Biochemist: A phenylalanine sits in a loop near the end of our target, a polymer-forming cytoskeletal protein from Fusobacterium.

The target sequence is MAVFSRNDKATDTNFSGKEITNIASESEVKGDFKIAGNLQVDGKVSGKIYCNSEVVLSKTSVCDGSIIARKITVQGKYTGHLEADYIELIDNCVVSGEIISNRILMKEGVIFEGTSKHREAFLPDKNIILEIEKKK

The starting nanobody is EVQLVESGGGLVQAGGSLRLSCAASGFDLLFGENYWYRQAPGKEREWVAAIDQFGKIYYADSVKGRFTISRDNSKNTVYLQMNSLKPEDTAVYYCNVRERWSSSDINEYWGQGTQVTVSS

Backbone model:
């Protein structure tokens, strides 16, 4: 069930370039997601999420897979890979898996099981090219 | 199928300007990392300019202040404006796009290149 079928085009404005995509609490969606702007997940999402801004996994969310974004805030239940410049675990969230970030905030009462690694610097040189060629 | 097509290359006198274009199909450039590379005869391919996944722009030291990378999302095209061209800028210029889902999950696409020749 796709959340985008509920978009209200009558109020679609780009104030400060911030648009919000919302996946409602009763939704269950699986797939690959490319989001330009902010994403709020209140429901269940399985898959890969690319977001070029901020992602909030709210208290009602249950998600698994991988997420890459500028900032990720988790308030619900997450399993898998989280990668961002800034990751915030709050509101007694439960996270299992891998975190790759430059900064992590974990509030009292959260549960994290897994690994945490520092995010490597952006390197647009030959070393990045060699990694990609190996995958192909 | 993702395709990247470069254009805008050619012969230009030193001190002149060219604008390269890379038109993409099958992939929305807004959701990728966008690069320009170049390769001169007998030399290794080198990075020139980039727009990362968050829109931050980077330049190699050799072109900083002379080249400008930009993207027009309505045309799904990335540009390289090259000013104050020098004979050392002579190379085949390549458009490169990376679709990054994570640090370990990256797809890469290349254009066929466009020749830039700067005569003195």
């Amino acid at each position: 069930m796709a959340v985008f079928s509920r978009n209200d085009k009558a109020t679609d404005t780009n104030f400060s370039g911030k648009e919000i995509t919302n996946i409602a609490s009763e939704s269950e969606v699986k797939g690959d997601f490319k989001i330009a702007g902010n994403l709020q997940v209140d429901g269940k999402v399985s898959g890969k999420i690319y977001c070029n801004s901020e992602v909030v996994l709210s208290k009602t969310s249950v998600c698994d897979g991988s997420i890459i974004a500028r900032k990720i805030t988790v308030q619900g239940k997450y399993t898998g890979h989280l990668e961002a410049d800034y990751i915030e675990l709050i509101d007694n969230c439960v996270v299992s898996g891998e975190i790759i970030s430059n900064r992590i905030l974990m509030k009292e009462g959260v549960i994290f099981e897994g690994t945490s690694k520092h995010r490597e610097a952006f390197l647009p040189d030959k070393n990045i090219i060699l990694e990609i060629e190996k995958k192909k | 199928e993702v395709q990247l097509v470069e254009s805008g290359g050619g012969l230009v006198q030193a001190g002149g300007s060219l604008r390269l274009s890379c038109a993409a199909s099958g992939f929305d450039l807004l959701f990728g990392e966008n690069y320009w590379y170049r390769q001169a005869p007998g030399k290794e391919r080198e990075w020139v300019a980039a727009i990362d996944q968050f829109g931050k722009i980077y330049y190699a030291d050799s072109v900083k202040g002379r080249f400008t990378i930009s993207r027009d999302n309505s045309k799904n095209t990335v540009y390289l404006q090259m000013n104050s061209l020098k004979p050392e800028d002579t190379a085949v210029y390549y458009c490169n796009v990376r679709e990054r889902w994570s640090s370990s999950d990256i797809n890469e696409y290349w254009g066929q290149g466009t020749q830039v020749t700067v005569s003195s």

How do they meet?

Structural biologist: The binder's Tyr35 and CDR2 gather around that residue, target Phe122, while binder Phe31 and Trp101 lie against the strands bearing target Lys34 and Tyr50. Numbering is sequential along each chain, not by an antibody scheme. Every structure and outcome here is a prediction, with no measurement behind it.

Biochemist: What do D52E and K56R do in CDR2?

Structural biologist: The modelled interface improves. Glu52 keeps its contact with target Phe122, and Arg56 forms a salt bridge to target Asp85 where lysine had no steady partner. That bridge may outweigh the nearby positive charge of target Arg119, though neither substitution is tried alone. This mutant becomes the incumbent, the design to beat.

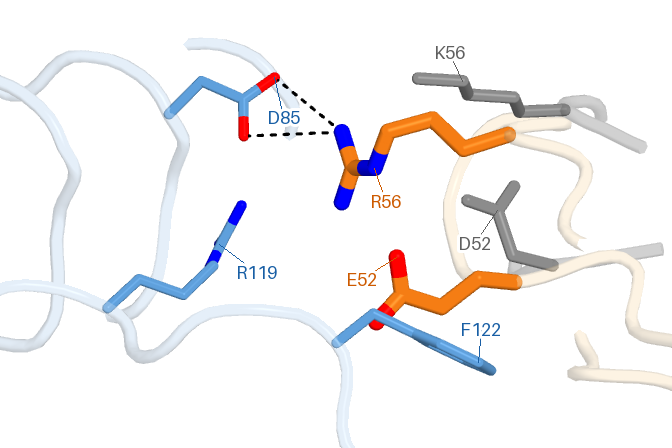
K56R and D52E near target Asp85, Arg119 and Phe122, with old side chains gray, new ones orange and target residues blue. Only one of the repeated predictions is pictured each time, with dashes for its possible hydrogen bonds; the text goes by what most predictions agree on, which may be fewer bonds.

Biochemist: And R98G with S102T, in CDR3?

Structural biologist: The modelled interface deteriorates. Glycine cannot make Arg98's hydrogen bond to the backbone of target Pro124, while Thr102 touches target His81 just as serine did. The lost bond is a plausible cost, but the binder also shifts.

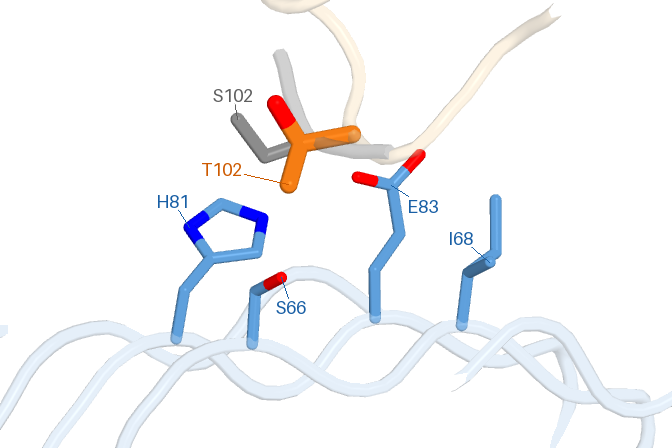
S102T beside target Ser66, Ile68, His81 and Glu83.

Biochemist: Suppose CDR2 takes E52R, Q53N, F54L and Y58N.

Structural biologist: That makes the modelled interface worse. Arg52 and Asn53 find new hydrogen bonds, Leu54 still meets target Tyr50 and Arg70, and Asn58 trades target Phe122 for Leu123. But the pose moves, and binder Phe31 leaves target Ile35 and Ala36. Gains in one loop may be paid for in another.

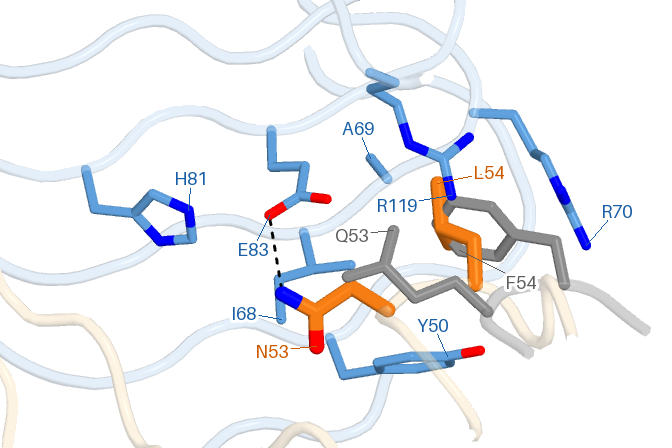
F54L and Q53N among target Tyr50, Ile68, Arg70, Glu83 and Arg119.

Biochemist: What about F27T and Y35T in CDR1?

Structural biologist: The modelled interface deteriorates against the incumbent. Phe27 only grazed target Lys34, but Tyr35 rested on target Phe122 and Pro124, and neither threonine holds a steady contact. Losing a broad ring from that nonpolar patch is the likelier cause.

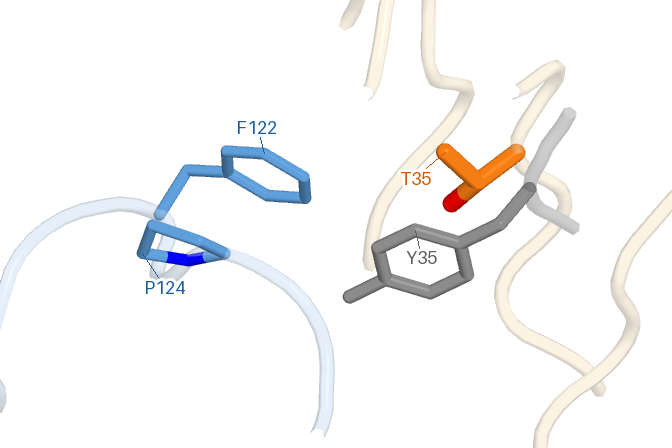
Y35T beside target Phe122 and Pro124.

Biochemist: How does the mutant with L30Q, S103R, N107K and E108D fare?

Structural biologist: It improves the modelled interface. Ser103 scarcely reached the target, whereas Arg103 pairs with its Glu83, lies along Ile100 and Phe122, and hydrogen-bonds to the Glu120 backbone, despite Arg119 nearby. Arginine suits a spot offering both an acid and nonpolar surface. Gln30 adds a side-chain hydrogen bond to target Asn52, while positions 107 and 108 have no steady contact before or after. In the shifted pose, binder Glu52 engages target Arg119 and the Phe122 backbone. The credit cannot be divided, and all four substitutions carry forward in the new incumbent.

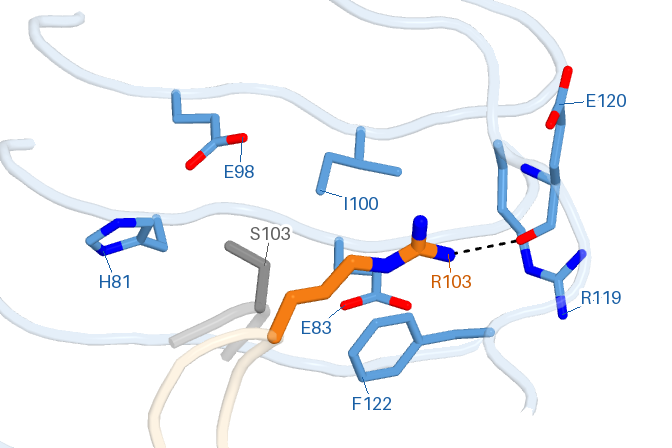
S103R among target Glu83, Ile100, Arg119, Glu120 and Phe122.

Biochemist: Take A50D, Y58H, R98I and S102M together.

Structural biologist: The modelled interface deteriorates sharply. Asp50 gains a salt bridge to target Lys126, but His58 gives up tyrosine's contacts with target Ala121 and Leu123. Ile98 moves from target Pro124 to Ile129, and Met102 reaches target His81. The binder shifts and Glu52 loses its bridge, so the new contacts seem a poor exchange.

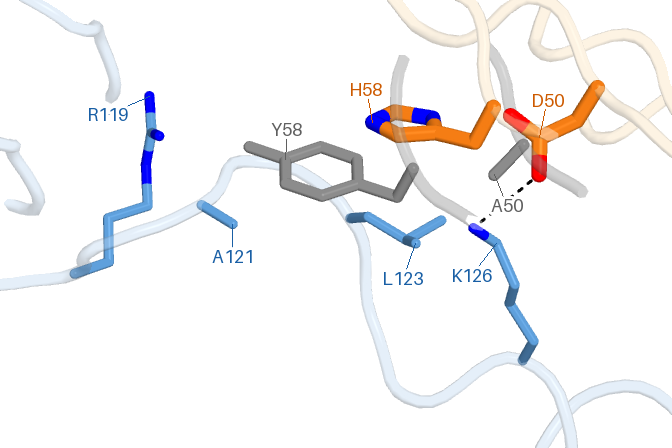
Y58H and A50D near target Arg119, Ala121, Leu123 and Lys126.

Biochemist: What if two phenylalanines change, with F31W and F54L?

Structural biologist: The result is a poorer modelled interface. Trp31 keeps most of the old contacts but loses target Asn52, and binder Gln30 loses its hydrogen bonds to that same residue. Leu54 gains backbone hydrogen bonds but leaves target Ile68. The larger ring may disturb CDR1's fit, though either substitution could be responsible.

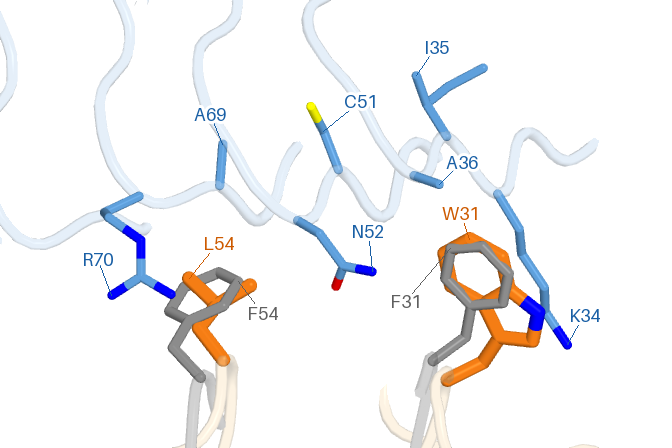
F54L and F31W near target Lys34, Ala36, Asn52, Ala69 and Arg70.

Biochemist: And Y35F, F54R, S102P and R103I?

Structural biologist: Here the modelled interface worsens greatly. Ile103 keeps none of arginine's contacts. Arg54 abandons target Tyr50 and Ile68 and pairs with target Asp85, which binder Arg56 loses, so that bridge merely changes hands. In the altered pose, Phe35 moves from target Leu123 and Pro124 to Phe122, and Pro102 settles against target Ser66 through Ile68, apparently without compensating.

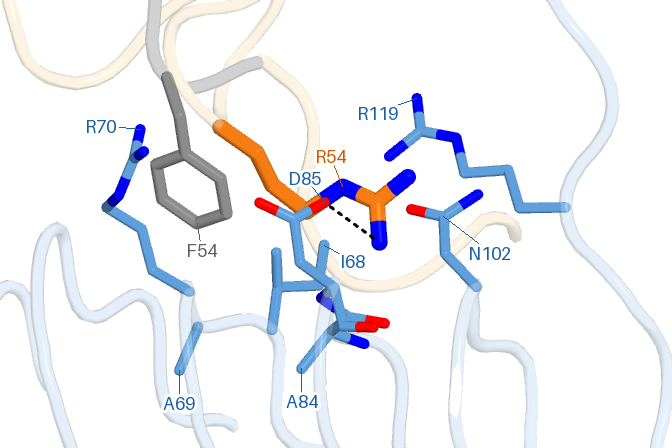
F54R near target Ile68, Arg70, Asp85 and Arg119.

Biochemist: E52D and R103S would restore two starting residues. What follows?

Structural biologist: A large deterioration in the modelled interface. Asp52 touches target Phe122 but loses the backbone hydrogen bond and the Arg119 bridge, while Ser103 only brushes target Glu83 and Ile100. The pose shifts and binder Gln30 lets go too. The pair matters, probably because the longer side chains reach partners the shorter ones miss.

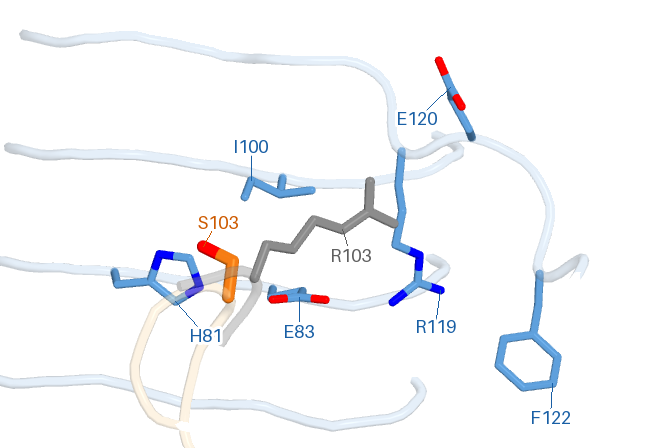
R103S among target Glu83, Ile100, Arg119, Glu120 and Phe122.

Biochemist: What comes of R100L, W101D, D105W and I106V in CDR3?

Structural biologist: The modelled interface deteriorates badly, and the binder has no reliable placement, so I cannot describe new contacts. In the incumbent, Arg100 pairs with target Glu83, Asp105 pairs with target Lys48, and Ile106 touches target Phe122. Trp101 spans two target strands, from Asp32 to Lys34 and Lys48 to Tyr50. Removing that ring and both bridges plausibly unseats the loop.

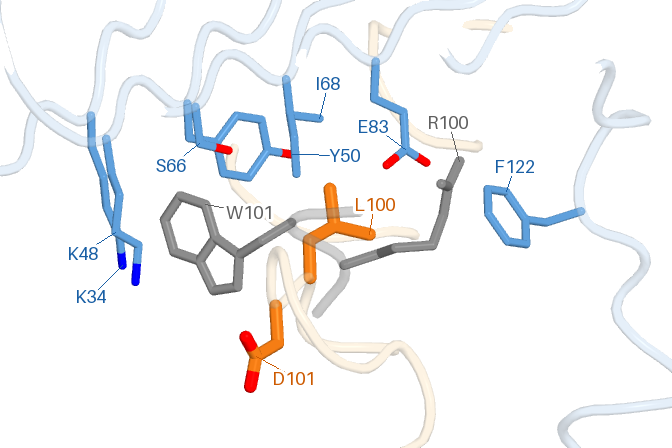
W101D and R100L with target Lys34, Lys48, Tyr50, Glu83 and Phe122.

Biochemist: How do E52R, Q53N, F54L and Y58N behave on the present incumbent?

Structural biologist: On this background the modelled interface is much worse. Arg52 keeps the hydrogen bond to the target's Phe122 backbone but cannot pair with Arg119, a like charge. Asn53 drops glutamine's bond to target Glu83, and binder Arg103 loses its bridge there. Leu54 retains most contacts, while Asn58 has no steady ones. The lost charge pairs may explain the larger penalty.

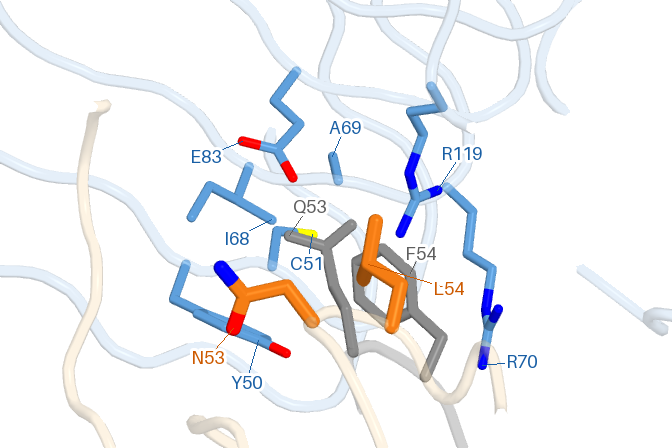
F54L and Q53N near target Tyr50, Ile68, Arg70, Glu83 and Arg119.

Biochemist: And Q53N, F54L and Y58N with E99D, keeping Glu52?

Structural biologist: The modelled interface deteriorates, though less severely. Asp99 preserves the bridge to target Lys34, but Leu54 leaves target Tyr50 and Ile68, and Asn58 again lacks a partner. Asn53 bonds to target Arg119, while binder Glu52 loses its bridge to it. Keeping the glutamate evidently does not guarantee its contacts.

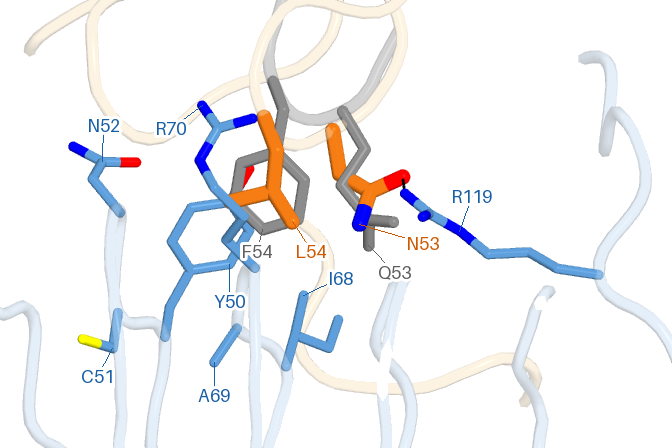
F54L and Q53N near target Tyr50, Asn52, Ile68, Arg70 and Arg119.

Biochemist: What do F31V and E52I give?

Structural biologist: A far poorer modelled interface. Val31 holds target Lys34 and Tyr50 but misses Ile35, Ala36 and Asn52. Ile52 has no polar group to replace glutamate's bonds and makes no steady contact. The binder shifts, again releasing Gln30. Since tryptophan also appears in a poorer mutant, phenylalanine may be the best-fitting size at 31.

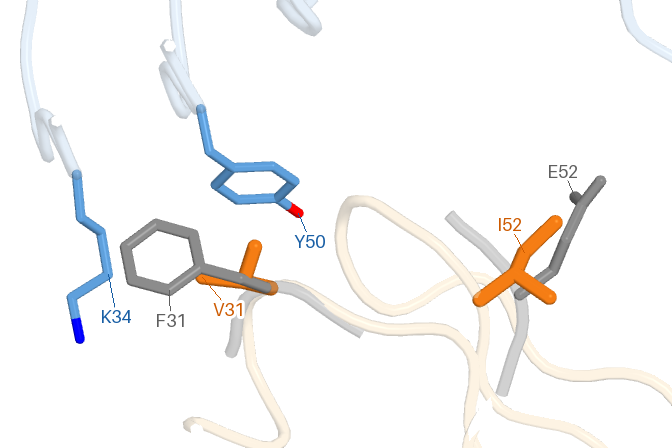
F31V and E52I with target Lys34 and Tyr50, the old binder laid onto the new pose.

Biochemist: How about E52D with F54Y?

Structural biologist: The modelled interface deteriorates markedly. Asp52 has no steady contact. Tyr54 hydrogen-bonds to the target's Ala69 backbone, but as the pose moves it leaves Tyr50 and Ile68 for Asp85 and Arg119. Even these conservative substitutions appear enough, together, to displace CDR2.

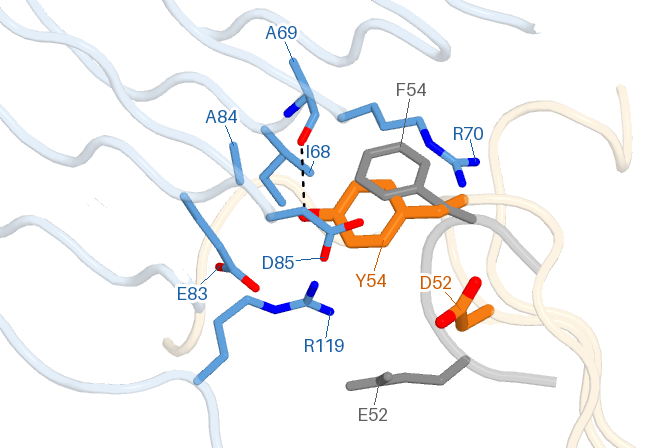
F54Y and E52D near target Ile68, Ala69, Arg70, Asp85 and Arg119.

Biochemist: And F27G, F54L, W101F and S102L?

Structural biologist: The modelled interface suffers a steep decline. Phe101 keeps target Lys34, Lys48 and Tyr50 but loses Asp32, Phe33, Ile49 and the backbone bond to Ser66, suggesting that a single ring covers too little. Leu54 retreats to target Ala69 and Arg70, Gly27 loses a glancing contact, and Leu102 meets target Ser66 and His81. The pose also shifts, so the blame cannot be assigned.

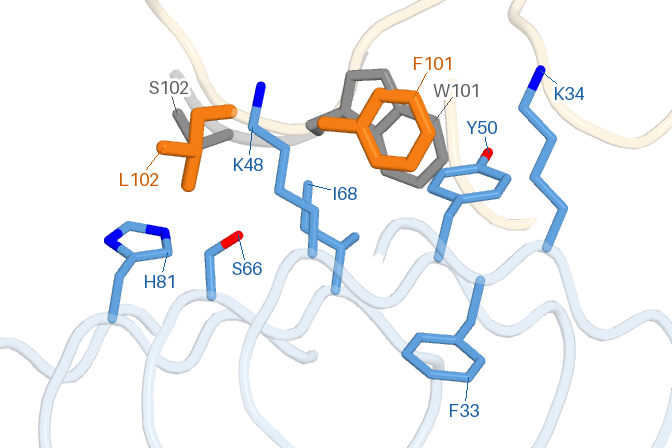
W101F and S102L among target Phe33, Lys34, Lys48, Tyr50, Ser66 and His81.

Biochemist: Which design is best overall?

Structural biologist: The incumbent carrying L30Q, D52E, K56R, S103R, N107K and E108D. Its modelled interface is far better than the starting one and is confidently predicted.

Its sequence is EVQLVESGGGLVQAGGSLRLSCAASGFDLQFGENYWYRQAPGKEREWVAAIEQFGRIYYADSVKGRFTISRDNSKNTVYLQMNSLKPEDTAVYYCNVRERWSRSDIKDYWGQGTQVTVSS

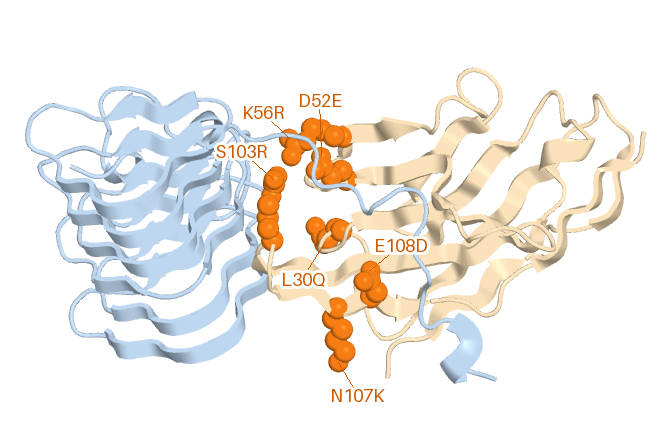
The final complex, with the target pale blue, the binder pale orange and side chains that differ from the start as orange spheres.

Biochemist: So what does this target want from a binder?

Structural biologist: The predictions favor aromatic cover over its strands, from binder Phe31, Phe54 and Trp101, and along its Ala121 to Pro124 loop, from Tyr35, Trp47 and Tyr58. Around these they favor matched charges: binder Glu52 for target Arg119, Arg56 for Asp85, Arg100 and Arg103 for Glu83, and acids at 99 and 105 for Lys34 and Lys48. Binder Gln30 and Gln53 add hydrogen bonds to target Asn52 and Glu83.

Because the substitutions come in groups, each preference is an inference. Still, the predictions argue against shrinking those rings, shortening the side chains at 52 and 103, putting a basic or nonpolar residue at 52, or gaining a new contact at the price of established ones.